Client: How can a small binder cover a site where greasy strand side chains lie among charged groups that are costly to bury? The target is a Por secretion system C-terminal sorting domain-containing protein from Chitinophagaceae.

Target sequence: MYIQSLQPNLVDTSSYLTVQADRTGRLILKVLDVEGRMAKTVVTNISEGVQQLVVNMSDLVSGRYIMNAFSGDVFIKSIKFEKQ

Starting 63-residue minibinder: DKAEAKELASLAFHMLTSLRKTASPANKKVVDRDMNILIKNPGISLPGARKIFKDIFRVMDNQ

Backbone model:
């Protein structure tokens, strides 16, 4: 599973995560604030192919965050974003 | 608590490993120090793990 981008990374309510998967899999997003507090966790199923996922950020207070993405138990990457 | 600290420490180690790949020499020293702290302290406290996480944010801002 490959993650291309989170756009926009300056987020009002939601952003789009572009994902490429070679098979059906489980995507886990763990979002941390600047203090290292777990702000939210998103778990979703990903189909084979390239897709854009809507990631809802409306429940986050304004601030800076790091999204840590996993394919099942396998760490993929970290992405910085800011919530307006 | 212990579960939250363990999860944060695990995430911090993943992030540090990733950052190390492209870190400047100065940032690599910070990354290696913090990775060693995590390795040597499997029972790290939550404040300790958060201190390491703040270093991660700083390194990400400097790269």
């Amino acid at each position: 599973m490959y993650i291309q981008s989170l756009q926009p990374n300056l987020v009002d309510t939601s952003s789009y995560l572009t994902v490429q998967a070679d098979r059906t899999g489980r995507l886990i997003l763990k979002v941390l604030d600047v203090e290292g507090r777990m702000a939210k966790t998103v778990v979703t199923n990903i189909s084979e192919g390239v897709q854009q996922l809507v990631v809802n950020m409306s429940d986050l207070v304004s601030g800076r965050y790091i999204m840590n993405a996993f394919s099942g138990d396998v760490f993929i990457k970290s992405i910085k974003f800011e919530k307006q | 608590d212990k579960a939250e600290a363990k999860e944060l420490a695990s995430l911090a180690f993943h992030m540090l490993t990733s950052l190390r790949k492209t870190a400047s020499p100065a940032n690599k020293k910070v990354v290696d120090r913090d990775m060693n702290i995590l390795i040597k302290n499997p029972g790290i406290s939550l404040p300790g793990a958060r201190k390491i996480f703040k270093d991660i944010f700083r390194v990400m801002d400097n790269q």

Consultant: We can compare each variant with the working design, the best so far. All structures and binding outcomes here are computed, not measured.

Client: Binder Met15, in helix 1, rests against target Ile66 and Asn68. Does M15Q make this a weaker binder in the predictions?

Consultant: Yes, weaker. Gln15 hydrogen-bonds to target Asn68 and Ser78 but leaves Ile66. The new bonds probably fail to repay the lost nonpolar contact, so Met15 stays.

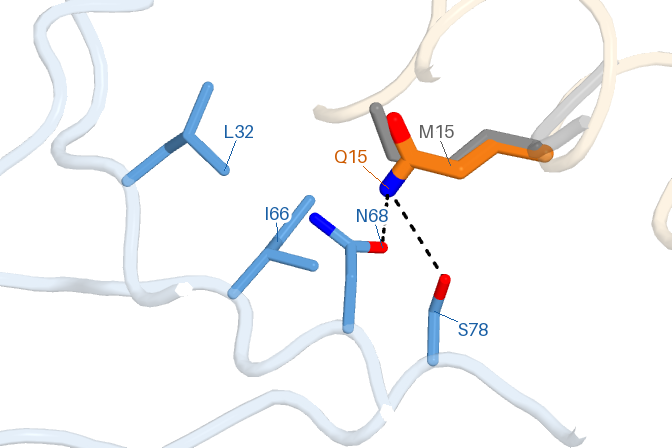
M15Q, with the old side chain gray, the new one orange, and target Leu32, Ile66, Asn68 and Ser78 blue. Throughout, dashed lines are the polar contacts of just the one model drawn; the text counts only contacts that most of the models share.

Client: Binder Arg50, in helix 3, touches target Glu35 near the like-charged Arg37. Is predicted binding enhanced by R50D?

Consultant: No, greatly diminished. No reliable bound arrangement emerges, so there are no new contacts to read. An acid near target Glu35 may be repelled.

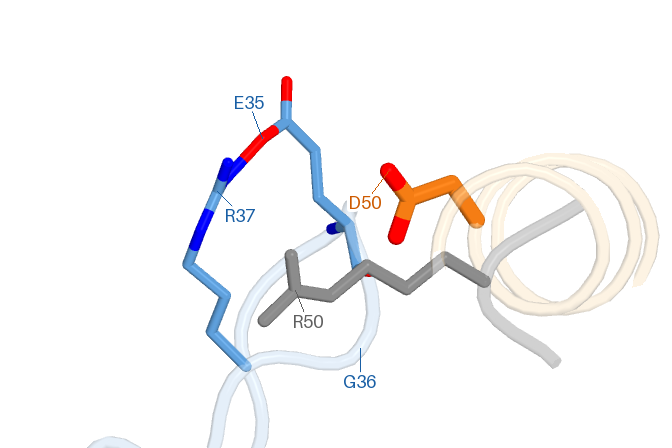
R50D beside target Glu35, Gly36 and Arg37.

Client: Binder Phe57, in helix 3, covers target Val34, Arg64, Tyr65 and Ile66. Is F57E predicted to bind more strongly?

Consultant: No, it appears to bind more weakly. Glu57 keeps target Val34 and forms salt bridges with Arg64 and Lys80, but loses Tyr65 and Ile66. Stripping water from a carboxylate here likely costs more than the pairing returns.

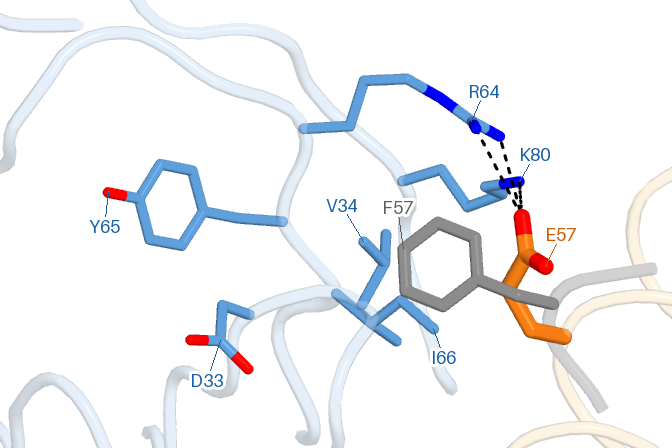
F57E among target Val34, Arg64, Tyr65, Ile66 and Lys80.

Client: Binder Asp61, late in helix 3, forms salt bridges with target Arg64 and Lys80. Which direction does predicted binding move with D61K?

Consultant: Downward. Both bridges vanish and Lys61 puts a positive charge beside target Arg64, which plausibly explains the decline.

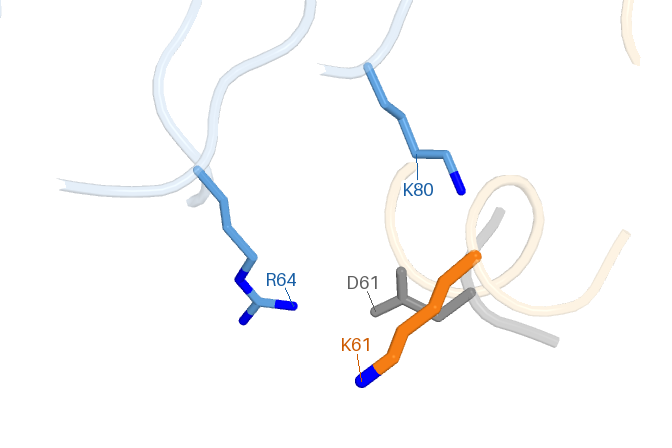
D61K beside target Arg64 and Lys80.

Client: Binder Phe57 still lies across target Val34, Arg64, Tyr65 and Ile66. Can F57Y out-bind the working design?

Consultant: No, it is predicted to tie. Tyr57 keeps all those contacts except Tyr65, and its hydroxyl seems to add nothing useful. Phenylalanine stays.

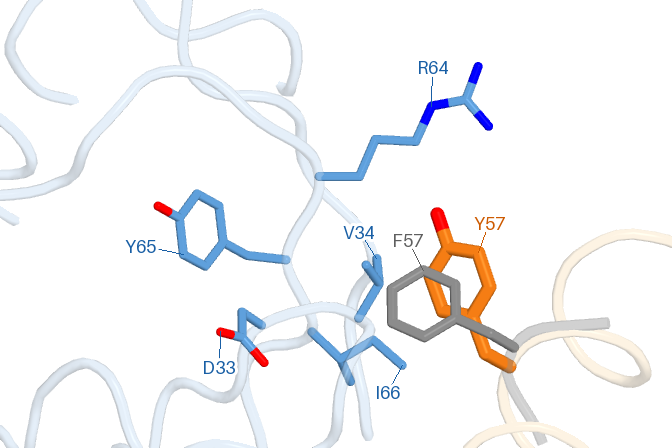
F57Y with target Val34, Arg64, Tyr65 and Ile66.

Client: Binder Asp1 sits in a loop, without lasting target contact. Does D1S weaken predicted binding?

Consultant: No, it strengthens it, and Ser1 enters the working design. Serine has no lasting contact either, so the interface does not explain the gain.

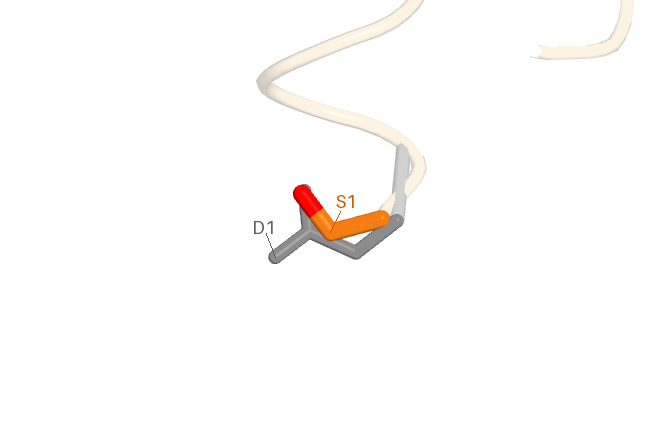
D1S, with no target residue near enough to draw.

Client: Binder Leu8, in helix 1, meets target Gly36. Is modelled binding enhanced by L8F?

Consultant: No, diminished. Phe8 still meets Gly36, but target Glu35 switches its salt bridge from binder Lys54 to Arg50, and binder Met60 loses its backbone hydrogen bond to target Lys80. The larger ring may shift how the binder sits.

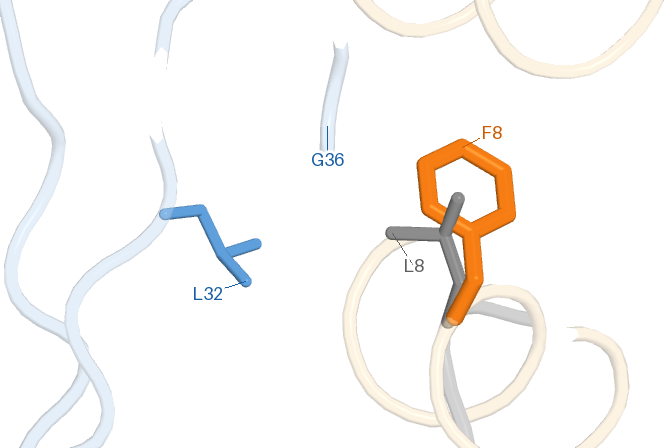
L8F near target Leu32 and Gly36.

Client: F57L removes the binder's ring from target Val34, Arg64, Tyr65 and Ile66. Is it predicted to bind more strongly?

Consultant: Yes, it appears to, and Leu57 is carried forward. It touches just target Val34 and Ile66, while binder Lys54 gains a hydrogen bond to the Val34 backbone and packing against target Glu35. Leucine may preserve the useful nonpolar contact while letting the helix settle against that loop.

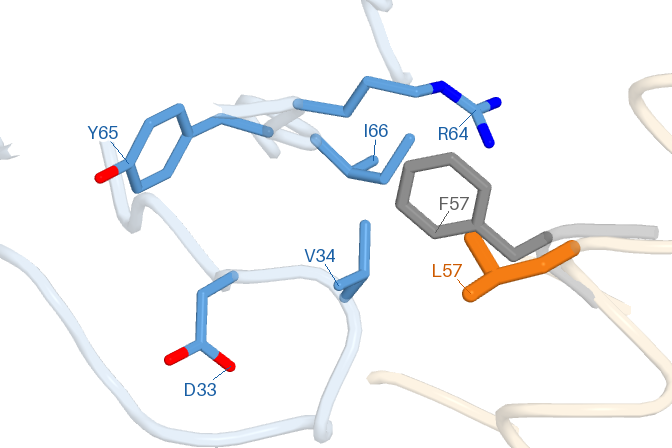
F57L with target Val34, Arg64, Tyr65 and Ile66.

Client: Binder His14 touches target Phe70 and Phe75, binder Met60 touches target Ile66 and Lys80, and binder Asp61 pairs with target Arg64 and Lys80. Which way does predicted binding move with H14F/M60T/D61W?

Consultant: Nowhere; it stays flat, and none is kept. Phe14 and Thr60 retain those partners, while Trp61 trades the salt bridges for packing against target Arg64, Lys80 and Phe81. Binder Lys54 also lets go of target Val34 and Glu35. Added packing may offset the lost polar bonds.

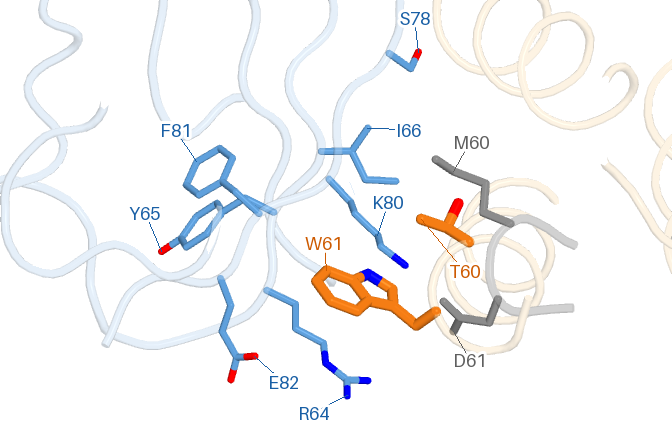
D61W and M60T near target Arg64, Ile66, Lys80 and Phe81.

Client: Binder Glu7 pairs with target Lys30 and touches Met38, binder Leu11 meets target Leu32, Asn68 and Phe70, and binder Arg50 hydrogen-bonds to the backbone of target Glu35. Can E7L/L11F/R50F out-bind the working design?

Consultant: No, it is predicted to fall far short, with no trustworthy placement on the target. Losing two polar anchors or crowding position 11 could be responsible, but the effects cannot be separated.

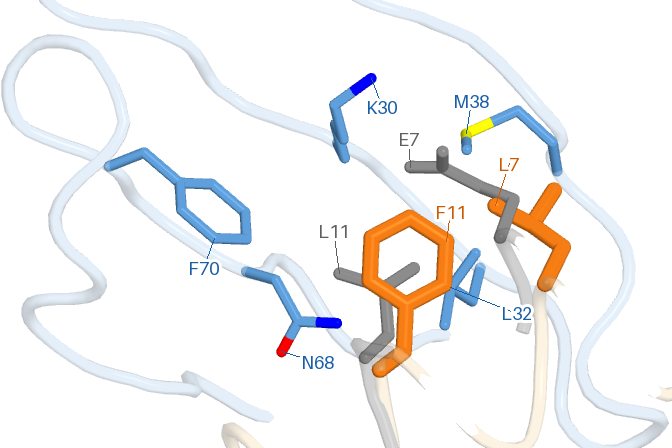
L11F and E7L with target Lys30, Leu32, Met38, Asn68 and Phe70.

Client: Binder Glu4 has no persistent partner, and binder Phe53 covers target Leu32, Val34, Glu35 and Gly36. Binder Lys54 bonds to target Glu35 and the Val34 backbone. Does E4P/F53Y/K54R make a weaker binder?

Consultant: No, predicted binding is unchanged, and the working design stands. Tyr53 adds a hydrogen bond to the backbone of target Asp33, while neither Pro4 nor Arg54 holds a contact. Gain and loss may cancel.

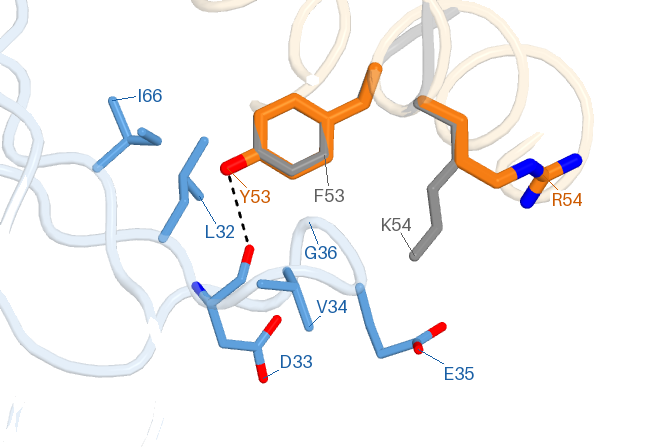
F53Y and K54R beside target Leu32, Asp33, Val34, Glu35 and Gly36.

Client: Binder His14 lies against target Phe70 and Phe75, binder Phe53 against target Leu32 and the adjoining loop, and binder Leu57 against target Val34 and Ile66. Is computed binding enhanced by H14D/F53V/L57V?

Consultant: Yes, enhanced, and all three are adopted. Each touches less of the target: Asp14 keeps Phe75, Val53 keeps Leu32 and Gly36, and Val57 keeps Val34. However, binder Leu11 gains target Met38, and binder Met15 gains target Leu32 and Ile66. Smaller side chains may let helix 1 seat better, though no single change can take the credit.

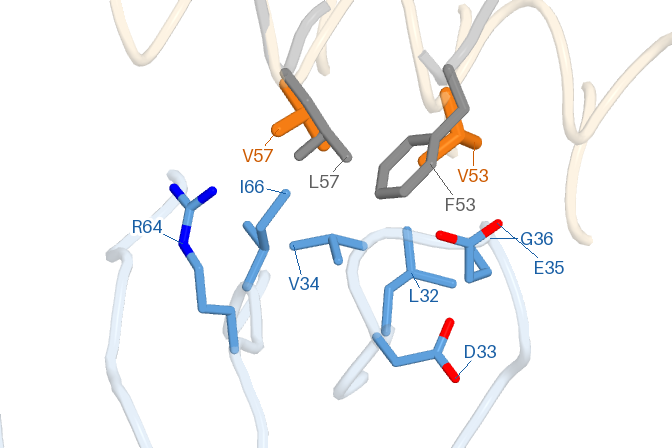
F53V and L57V with target Leu32, Val34, Gly36 and Ile66.

Client: Binder Asp14 and Ser18 both touch target Phe75, and binder Val53 touches target Leu32 and Gly36. Is D14M/S18L/V53G predicted to bind more strongly?

Consultant: No, it appears to bind far more weakly. Met14 moves to target Phe70, Leu18 stays on Phe75, and Gly53 only grazes Gly36. Glycine removes packing and tends to destabilize helices, making it a plausible but unproven culprit among the three.

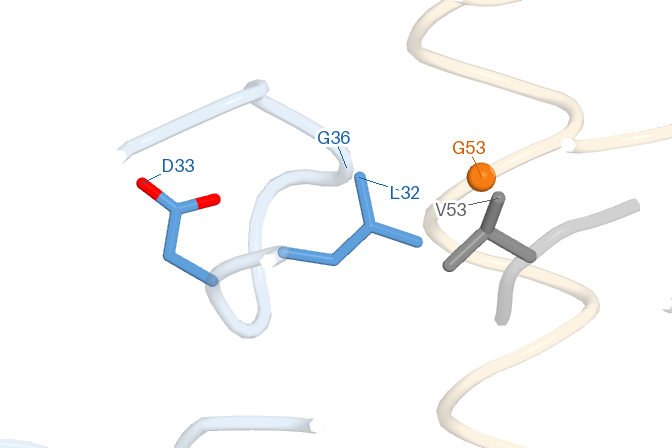
V53G near target Leu32, Asp33 and Gly36.

Client: Starting again from binder Val53 on target Leu32 and Gly36, which direction does predicted binding move with V53Y?

Consultant: It stays level, so valine remains. Tyr53 adds target Val34, Glu35 and a hydrogen bond to the Asp33 backbone, but binder Leu8 and Met15 lose target Leu32. The ring seems to gain contacts at helix 1's expense.

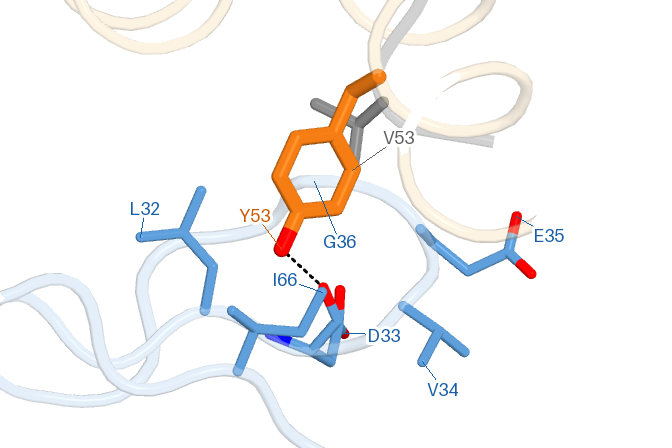
V53Y with target Leu32, Asp33, Val34, Glu35 and Gly36.

Client: Binder Val57 touches only target Val34. Can V57W out-bind the working design?

Consultant: No, the prediction is a tie, and it is not adopted. Trp57 spreads over target Asp33, Val34, Arg64, Tyr65, Ile66 and Lys80, and hydrogen-bonds to the Asp33 backbone. Covering charged groups may cost what the extra packing earns.

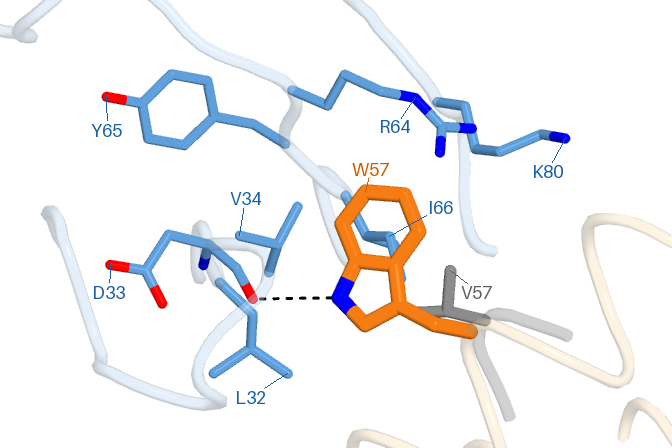
V57W among target Asp33, Val34, Arg64, Tyr65, Ile66 and Lys80.

Client: Binder Leu8, Ser18 and Val57 meet target Leu32, Phe75 and Val34, respectively. Does L8I/S18Q/V57I weaken modelled binding?

Consultant: Yes, it does. Ile8 shifts to target Met38, Gln18 and Ile57 keep their partners, and binder Met15 loses target Phe75. Disturbed helix 1 packing may be the cause, but no change is isolated.

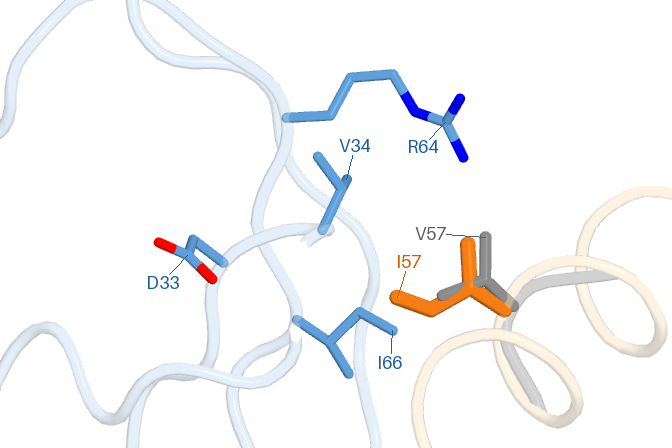
V57I near target Asp33, Val34, Arg64 and Ile66.

Client: Binder Ser18, in helix 1, leans on target Phe75. Is predicted binding enhanced by S18V?

Consultant: No, essentially unaltered, so serine stays. Val18 touches the same ring, suggesting that extra nonpolar surface here brings little.

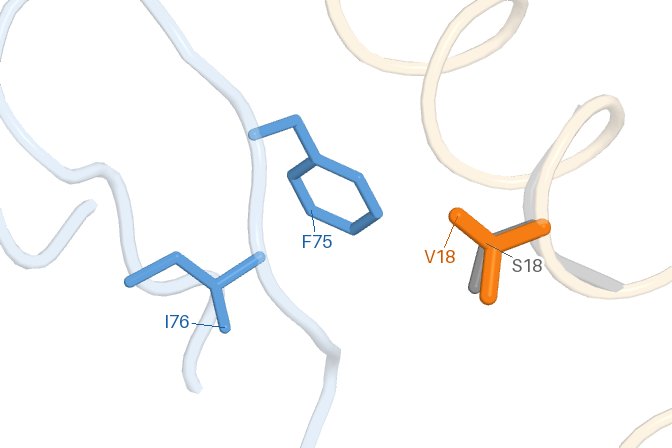
S18V beside target Phe75 and Ile76.

Client: Which design ranks best overall?

Consultant: The one carrying D1S/H14D/F53V/F57V relative to the start. It is predicted to bind far better than the starting design, with a confidently modelled interface.

Its sequence: SKAEAKELASLAFDMLTSLRKTASPANKKVVDRDMNILIKNPGISLPGARKIVKDIVRVMDNQ

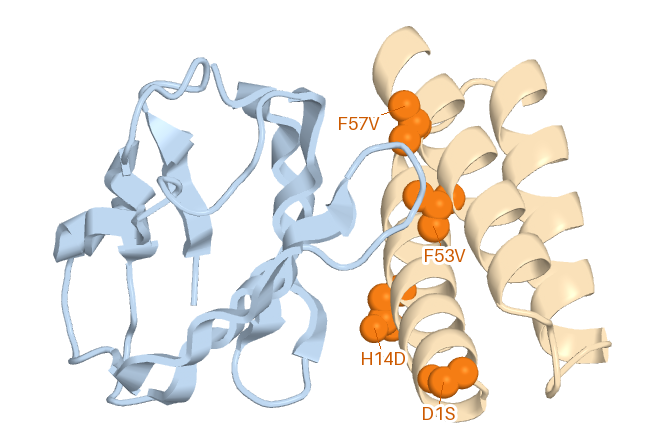
The final complex, with the target pale blue, the binder pale orange and side chains that differ from the start as orange spheres.

Client: What does this target want from a binder?

Consultant: The predictions favor a nonpolar center with matched charges around it. Binder Leu8, Leu11 and Met15 together cover target Leu32, Met38, Ile66, Phe70 and Phe75, while binder Met60 lies on target Ile66 and Lys80. Binder positions 53 and 57 suit nonpolar side chains reaching target Leu32 and Val34; valines suffice, and large rings offer no advantage. Around them, binder Glu7 pairs with target Lys30, binder Lys54 with target Glu35, and binder Asp61 with target Arg64 and Lys80.

The predictions also favor keeping binder Arg50, since both variants replacing it fare far worse. On the binder, they disfavor glutamine at 15, phenylalanine at 8, glutamate at 57, lysine at 61 and, less certainly, glycine at 53. Extra contacts alone do not ensure stronger predicted binding, so judge each change by what happens across both helices.